Interviewer: The target is an HTH cro/C1-type domain-containing protein from Morganellaceae, possibly just one domain of it. Its sequence is: MQLSGIYGCSTKPEHVHRHAIPNVKLIRKNFGMKQSEFAEMVGVSIRLVQSWEQNQRIPSGVALKMLFLIEKNPNIVDTLRSI

The binder is an antibody Fv, starting as: VH: DVQLQESGPSLVKPSQTLSLTCSVTGDSIALIFRSWIRKFPGNRLEYMGYVDEDDDTYYNPSLKSRISITRDTSKNQYYLDLNSVTTEDTATYYCANGMYVYWGQGTLVTVSA VL: DIVLTQSPATLSVTPGNSVSLSCRASQSIGMWLHWYQQKSHESPRLLIKFGNSLESGIPSRFSGSGSGTDFTLSINSVETEDFGMYFCQQTLVEYNTFGGGTKLEIK

A model of the two together, with the target as the first chain:
Amino acid sequence: MQLSGIYGCSTKPEHVHRHAIPNVKLIRKNFGMKQSEFAEMVGVSIRLVQSWEQNQRIPSGVALKMLFLIEKNPNIVDTLRSI
Amino acid sequence: DVQLQESGPSLVKPSQTLSLTCSVTGDSIALIFRSWIRKFPGNRLEYMGYVDEDDDTYYNPSLKSRISITRDTSKNQYYLDLNSVTTEDTATYYCANGMYVYWGQGTLVTVSA
Amino acid sequence: DIVLTQSPATLSVTPGNSVSLSCRASQSIGMWLHWYQQKSHESPRLLIKFGNSLESGIPSRFSGSGSGTDFTLSINSVETEDFGMYFCQQTLVEYNTFGGGTKLEIK
């Protein structure tokens, strides 16, 4: 039950998770957003979005949790864009 | 207003290459995914693939050996080339943007001897 | 491939009555399902995104429900402009697929 993409695990000491890393590019394509618009919605820099999509960095921390929330309930995107 | 318009031949012979152009106005193609979708007789829709802002592509596996999607950002156009067509490639071809909110009018391409 | 099965293939209705159209996925797709309308001689028009979110500019008589494998498009009090084809689409994976369509026609 996952979007296509890179599969990985969180290695934080308090939280060990075995689940796929969200496919950022596919999520953004689903919303029809430019990288700049997606970055603004998630609350990160455009360079970070670019690095995720180029597989130069793996989403982590609060951003990863946000991406999982979006994956589980894509309808929150309208709320996210309004705040 | 964003508008997409397909252009190209309406008749192609078997074994030839089907080549279509999507002309875009009201939005730059340089910054977002651009897709091709076709509708066969009998109303079956098929996603063909996309080209993204980095010129990376995704192609439907059933078409991967025959399809090419490219773009020219200076003309704000993107293109579909489908090689070695057969009569089974007869369809209405659409260009569309990311979330498929904007679709072209569609162009019917008939493949027949 | 994720197969989407739409039923019925054709639905005849008298304007003013309500209808429901079904889309079933061969595996769970969460909420990554969208509904389109295509009238004769027109391009597809997005109606419902992500299972249940009404697209801007679409009349409120349209609604979507379901998640996972079973999805429903409902049209409350069908109007004459609603006749045409309806398609579902999944976008869970890069290889998007569409349902076979339901033709909504006047009874």

Where is the site?

Designer: It covers the helical stretch around Lys25 to Phe31, the following loop to Lys34, residues Ile70 to Asn75, and the N-terminus. Target residues carry no prefix, while H: and L: mark the antibody's heavy and light chains, each numbered sequentially. No lab measurement is involved: the structures and the effect of each edit are computer predictions.

Interviewer: What does H:I32V do, in CDR-H1?

Designer: Predicted binding is essentially unchanged, so the starting design remains the current lead. H:Ile32 rests on Gly32 and Met33, while the shorter valine only grazes Gly32 and Lys34. That packing seems to matter little.

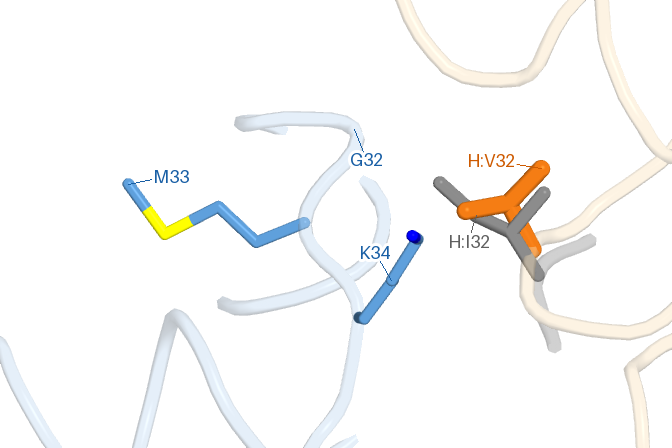
H:I32V beside Gly32, Met33 and Lys34, with the old side chain gray, the new one orange and target residues blue. These views use one predicted model apiece and draw its polar contacts as dashes; a bond that most other predictions lack is treated as absent in the text.

Interviewer: And L:W32R+L:F50W?

Designer: The modelled interaction gets much weaker. In CDR-L1, L:Trp32 lies against Leu3, Asn30, Phe31, Glu71 and Pro74, and arginine keeps only its hydrogen bond to the Glu71 backbone. In CDR-L2, L:Trp50 preserves the phenylalanine's packing but loses its backbone hydrogen bond to Asn75. Arginine probably covers this patch poorly, though both edits may contribute.

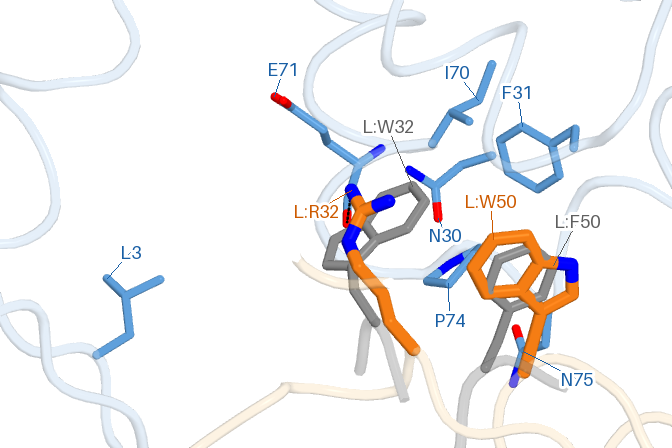
L:W32R+L:F50W with Asn30, Phe31, Glu71, Pro74 and Asn75.

Interviewer: What about H:Y100F, in CDR-H3?

Designer: It is predicted to strengthen binding, and this mutant becomes the current lead. The tyrosine has no steady target contact, and phenylalanine, lacking the hydroxyl, merely brushes Lys29. The contacts don't explain the gain.

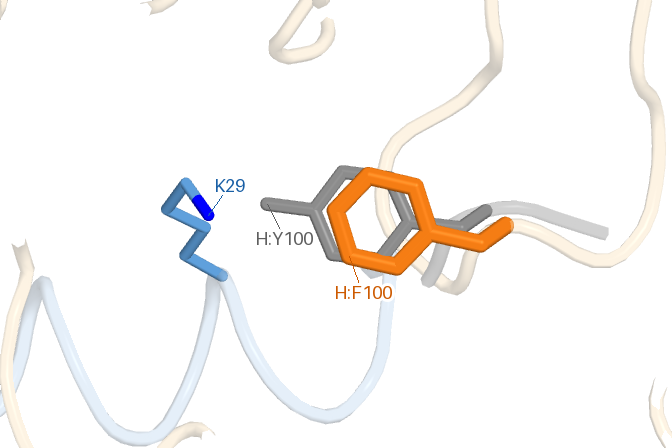
H:Y100F near Lys29.

Interviewer: How does H:Y50L+L:F50I fare?

Designer: Predicted binding weakens sharply. In the current lead, H:Tyr50 of CDR-H2 leans on Lys29, and L:Phe50 on Asn30, Phe31 and Pro74. With both rings gone, the antibody has no reliably predicted placement, so I can't describe new contacts or divide the blame.

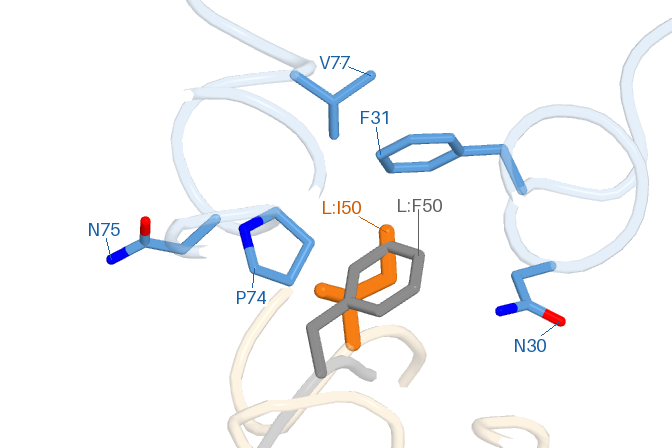
L:F50I with Asn30, Phe31, Pro74 and Asn75.

Interviewer: What happens with H:L31I+H:F33G, both in CDR-H1?

Designer: The modelled interaction gets weaker. H:Ile31 meets Lys34 as the leucine does, but glycine gives up the packing of H:Phe33 against Lys25, Arg28 and Lys29. A ring suits the hydrocarbon stems of those basic residues, so its removal is the likelier cause. A new H:Asp54 salt bridge to Lys25 doesn't compensate.

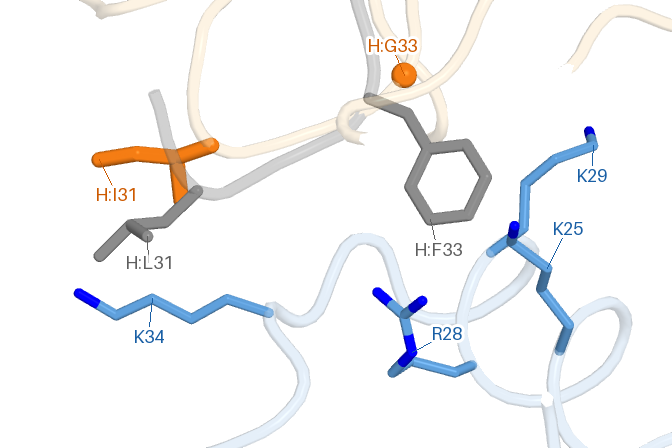
H:L31I+H:F33G with Lys25, Arg28, Lys29 and Lys34.

Interviewer: And H:F33Y+L:S53K?

Designer: This pair is predicted to weaken binding. H:Tyr33 retains only Lys29 from the phenylalanine's contacts. In CDR-L2, L:Lys53 trades the serine's hydrogen bond to Asn75 for packing there and a salt bridge to Asp78. H:Asp52 also gains a bridge to Lys29, and H:Asp54 to Lys25, so extra charge pairs apparently don't make up for what is lost.

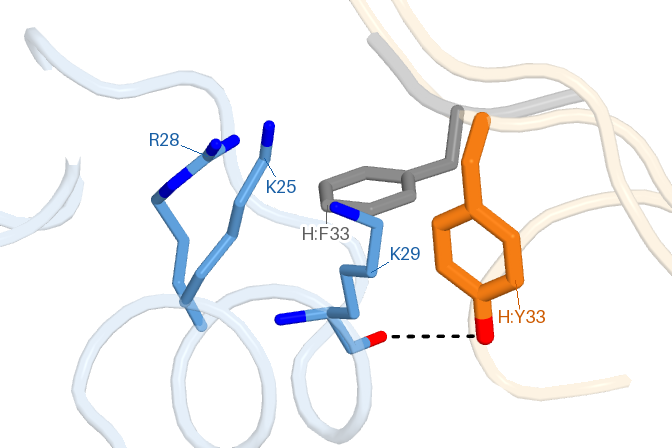
H:F33Y with Lys25, Arg28 and Lys29.

Interviewer: What comes of H:M99T+L:M31L?

Designer: The modelled interaction gets stronger, and both edits join the current lead. In CDR-H3, H:Met99 spans Asn30, Phe31 and Gly32, whereas threonine touches just Phe31, and neighbouring H:Gly98 gains a backbone hydrogen bond to Lys29. In CDR-L1, L:Leu31 adds Asn73 to the methionine's Pro74 contact. The smaller threonine may let its loop settle closer, but either edit could be responsible.

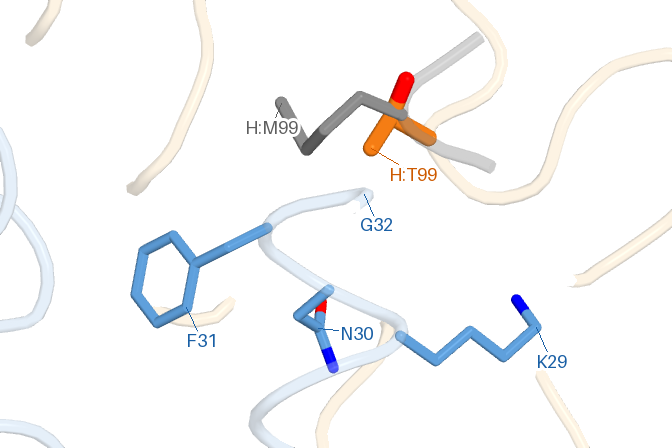
H:M99T with Lys29, Asn30, Phe31 and Gly32.

Interviewer: How about H:D56F+L:F50L?

Designer: Predicted binding holds about level, and neither edit is kept. In CDR-H2, H:Phe56 packs against Lys25 in place of the aspartate's salt bridge. L:Leu50 keeps only Pro74, and both its backbone and L:Asn52 lose their hydrogen bonds to Asn75. Those contacts look dispensable, unless the new ring offsets their loss.

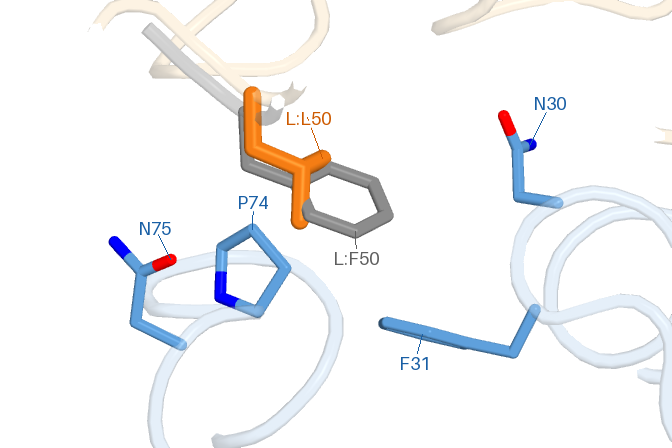
L:F50L with Asn30, Phe31, Pro74 and Asn75.

Interviewer: What does H:G98D+L:E94R do?

Designer: It is predicted to weaken binding greatly. The antibody shifts on the target, and H:Asp98 loses the glycine's backbone hydrogen bond to Lys29, only skimming Lys29 and Gly32. In CDR-L3, L:Arg94 sits against Leu26, as the glutamate does. Position 98 may lack room for a side chain, or arginine may be unwelcome near this basic helix.

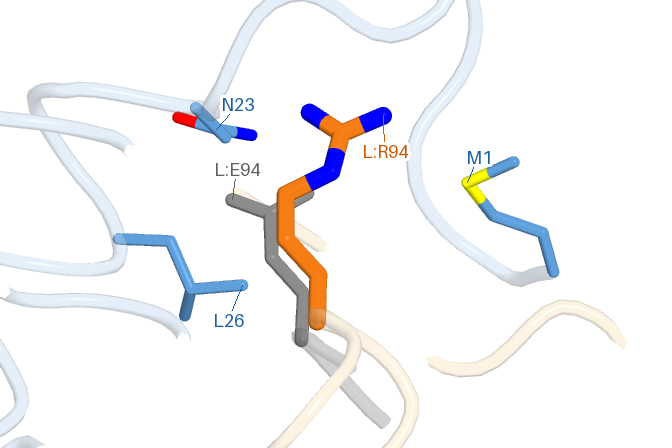
L:E94R with Met1, Asn23 and Leu26.

Interviewer: And H:I29D+L:T91V?

Designer: Together they are predicted to strengthen binding, giving a new current lead. In CDR-L3, L:Val91 keeps the backbone hydrogen bond to Asn30 and replaces the threonine's side-chain bond with packing. In CDR-H1, H:Ile29 has no steady contact, while aspartate lightly touches Lys34. H:Leu31 leaves Lys34, H:Ile32 leaves Gly32, and H:Glu53 is no longer close to the target's like-charged Glu53. Eased repulsion or snugger packing could explain the gain.

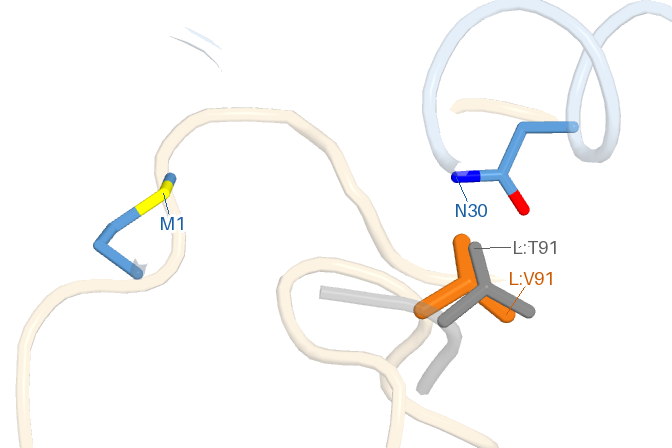
L:T91V with Met1 and Asn30.

Interviewer: What about L:V93T+L:E94T, in CDR-L3?

Designer: The modelled interaction hardly changes, and the current lead stays. L:Thr93 grazes Leu26 much as the valine does, L:Thr94 loosens the glutamate's packing on Leu26, and L:Leu92 comes off Met1. This edge appears to contribute little.

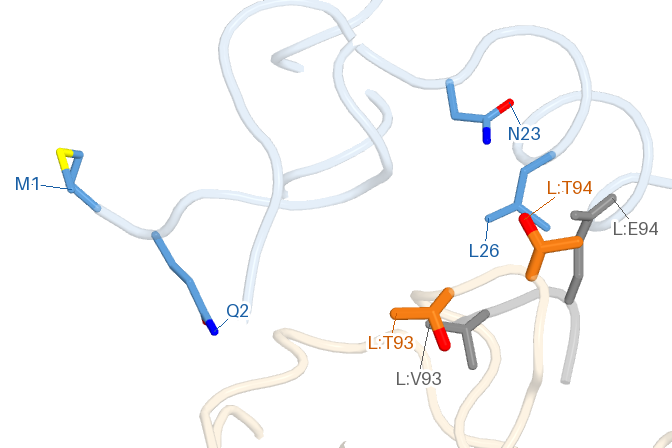
L:V93T+L:E94T with Met1, Asn23 and Leu26.

Interviewer: How does L:N52H+L:V91Y turn out?

Designer: The modelled interaction gets far weaker. In CDR-L2, histidine preserves the hydrogen bond to Asn75 and adds packing, while L:Tyr91 keeps the valine's contacts with Asn30. However, L:Phe50 loses Asn30 and L:Leu92 loses Met1. The bulky tyrosine may crowd its neighbours, but the contacts don't fully explain so large a drop.

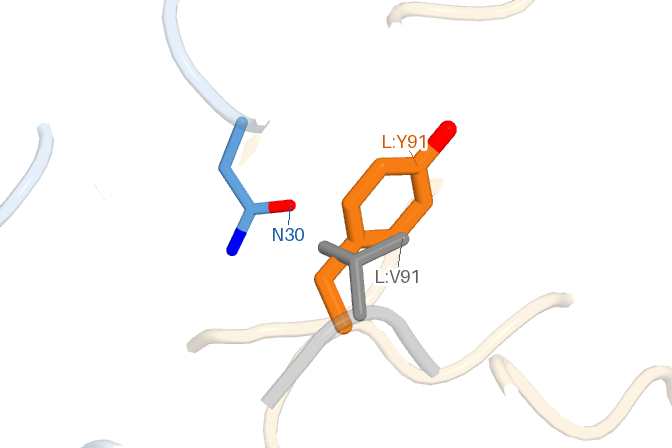
L:V91Y at Asn30, with the old binder laid onto the new pose.

Interviewer: And L:W32V+L:F50N?

Designer: Predicted binding weakens. Valine only skims Asn30, Glu71 and Pro74, losing the tryptophan's broad packing and its bond to the Glu71 backbone. L:Asn50 holds only Pro74, and L:Leu92 moves from Met1 to Glu71. Since leucine at position 50 is tolerated with similarly little contact, I suspect the missing tryptophan, though asparagine's polarity may matter too.

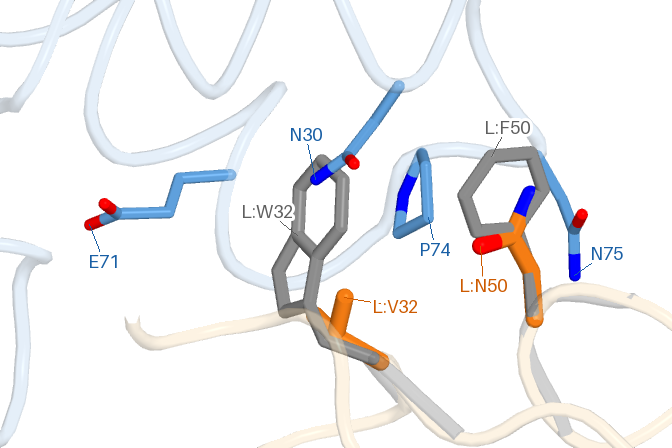
L:W32V+L:F50N with Asn30, Glu71, Pro74 and Asn75, the old binder laid onto the new pose.

Interviewer: What is the effect of H:L31I+L:N52S?

Designer: There is no real change in predicted binding, so neither is adopted. H:Leu31 now has no steady target contact, nor does isoleucine. L:Ser52 gives up the asparagine's hydrogen bond and just brushes Asn75, again suggesting that this bond is optional.

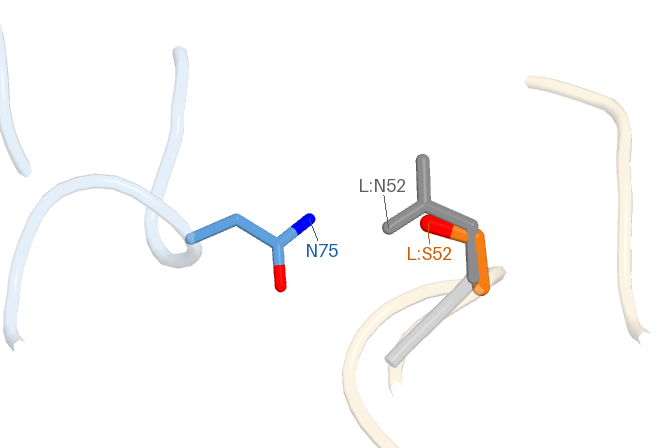
L:N52S beside Asn75.

Interviewer: And L:N52S+L:L92V?

Designer: The modelled interaction stays about as strong, leaving the current lead in place. Serine again loses the Asn75 bond. In CDR-L3, L:Val92 exchanges the leucine's Met1 contact for Leu3 and Ile6, and L:Asn96 gains a hydrogen bond to Lys29. One hydrophobic contact near the N-terminus seems about as good as another.

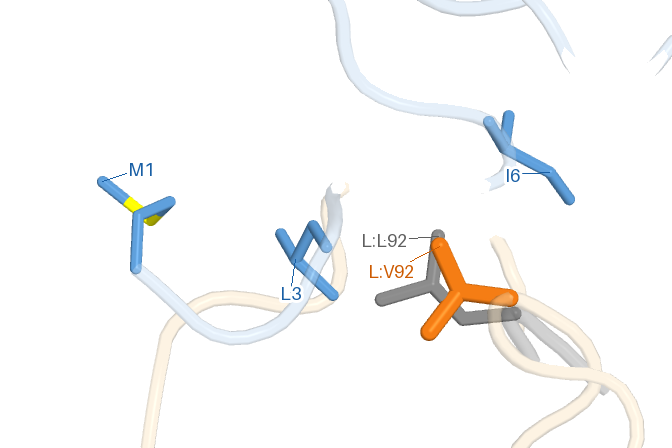
L:L92V with Met1, Leu3 and Ile6.

Interviewer: What about L:F50M+L:L92A?

Designer: These leave predicted binding much the same and aren't carried forward. Flexible, nonpolar methionine reproduces the ring's packing on Asn30, Phe31 and Pro74, without the backbone bond to Asn75. Alanine loses Met1 and barely reaches Leu26, and L:Leu31 lets go of Asn73. Position 50 apparently needn't be aromatic.

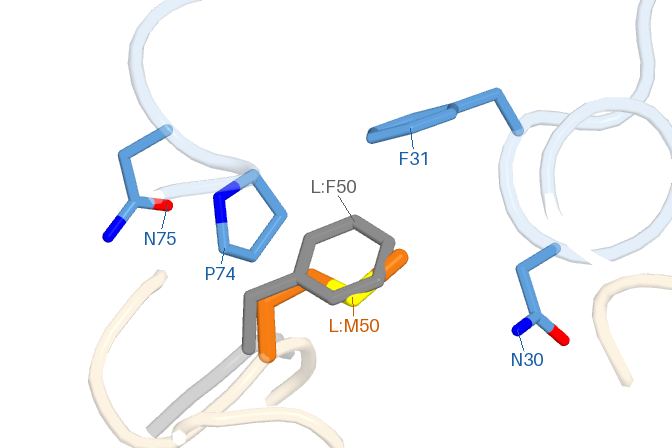
L:F50M with Asn30, Phe31, Pro74 and Asn75.

Interviewer: Which design comes out best overall?

Designer: The one carrying H:I29D+H:M99T+H:Y100F+L:M31L+L:T91V. Its modelled interaction is much stronger than the starting design's, and its interface is confidently predicted. Its sequence is: VH: DVQLQESGPSLVKPSQTLSLTCSVTGDSDALIFRSWIRKFPGNRLEYMGYVDEDDDTYYNPSLKSRISITRDTSKNQYYLDLNSVTTEDTATYYCANGTFVYWGQGTLVTVSA VL: DIVLTQSPATLSVTPGNSVSLSCRASQSIGLWLHWYQQKSHESPRLLIKFGNSLESGIPSRFSGSGSGTDFTLSINSVETEDFGMYFCQQVLVEYNTFGGGTKLEIK

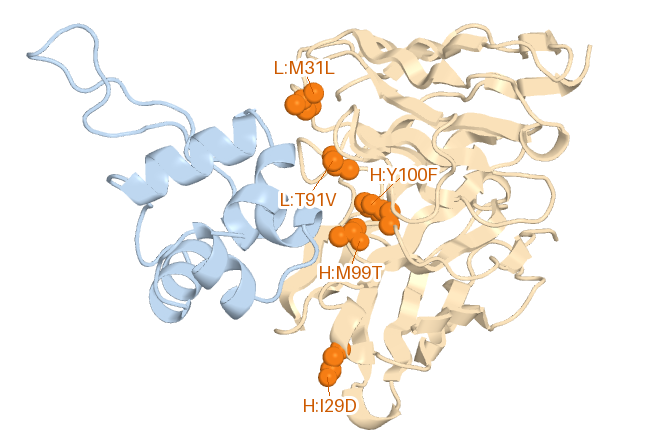
The final complex, with the target pale blue, the binder pale orange and side chains that differ from the start as orange spheres.

Interviewer: So what does this target want from a binder?

Designer: The predictions favor covering two patches. At Lys25, Arg28 and Lys29, they favor rings at H:Phe33 and H:Tyr50, salt bridges from H:Asp52 and H:Glu53, and H:Gly98 bonding through its backbone. Across Asn30, Phe31, Glu71 and Pro74, they favor the broad L:Trp32, with phenylalanine, leucine or methionine at L:50. Compact H:Thr99 and L:Val91 fit alongside, together with L:Leu31, H:Asp29 and H:Phe100, though only H:Y100F shows its benefit alone. H:32, H:56, L:52 and L:92 to L:94 tolerate some change.

The predictions argue against replacing H:Phe33 or L:Trp32, removing the H:Tyr50 and L:Phe50 rings together, adding bulk at H:98 or L:91, and trading packing for extra salt bridges. Each of those cautions rests on paired edits, so the blame on any single position is an inference.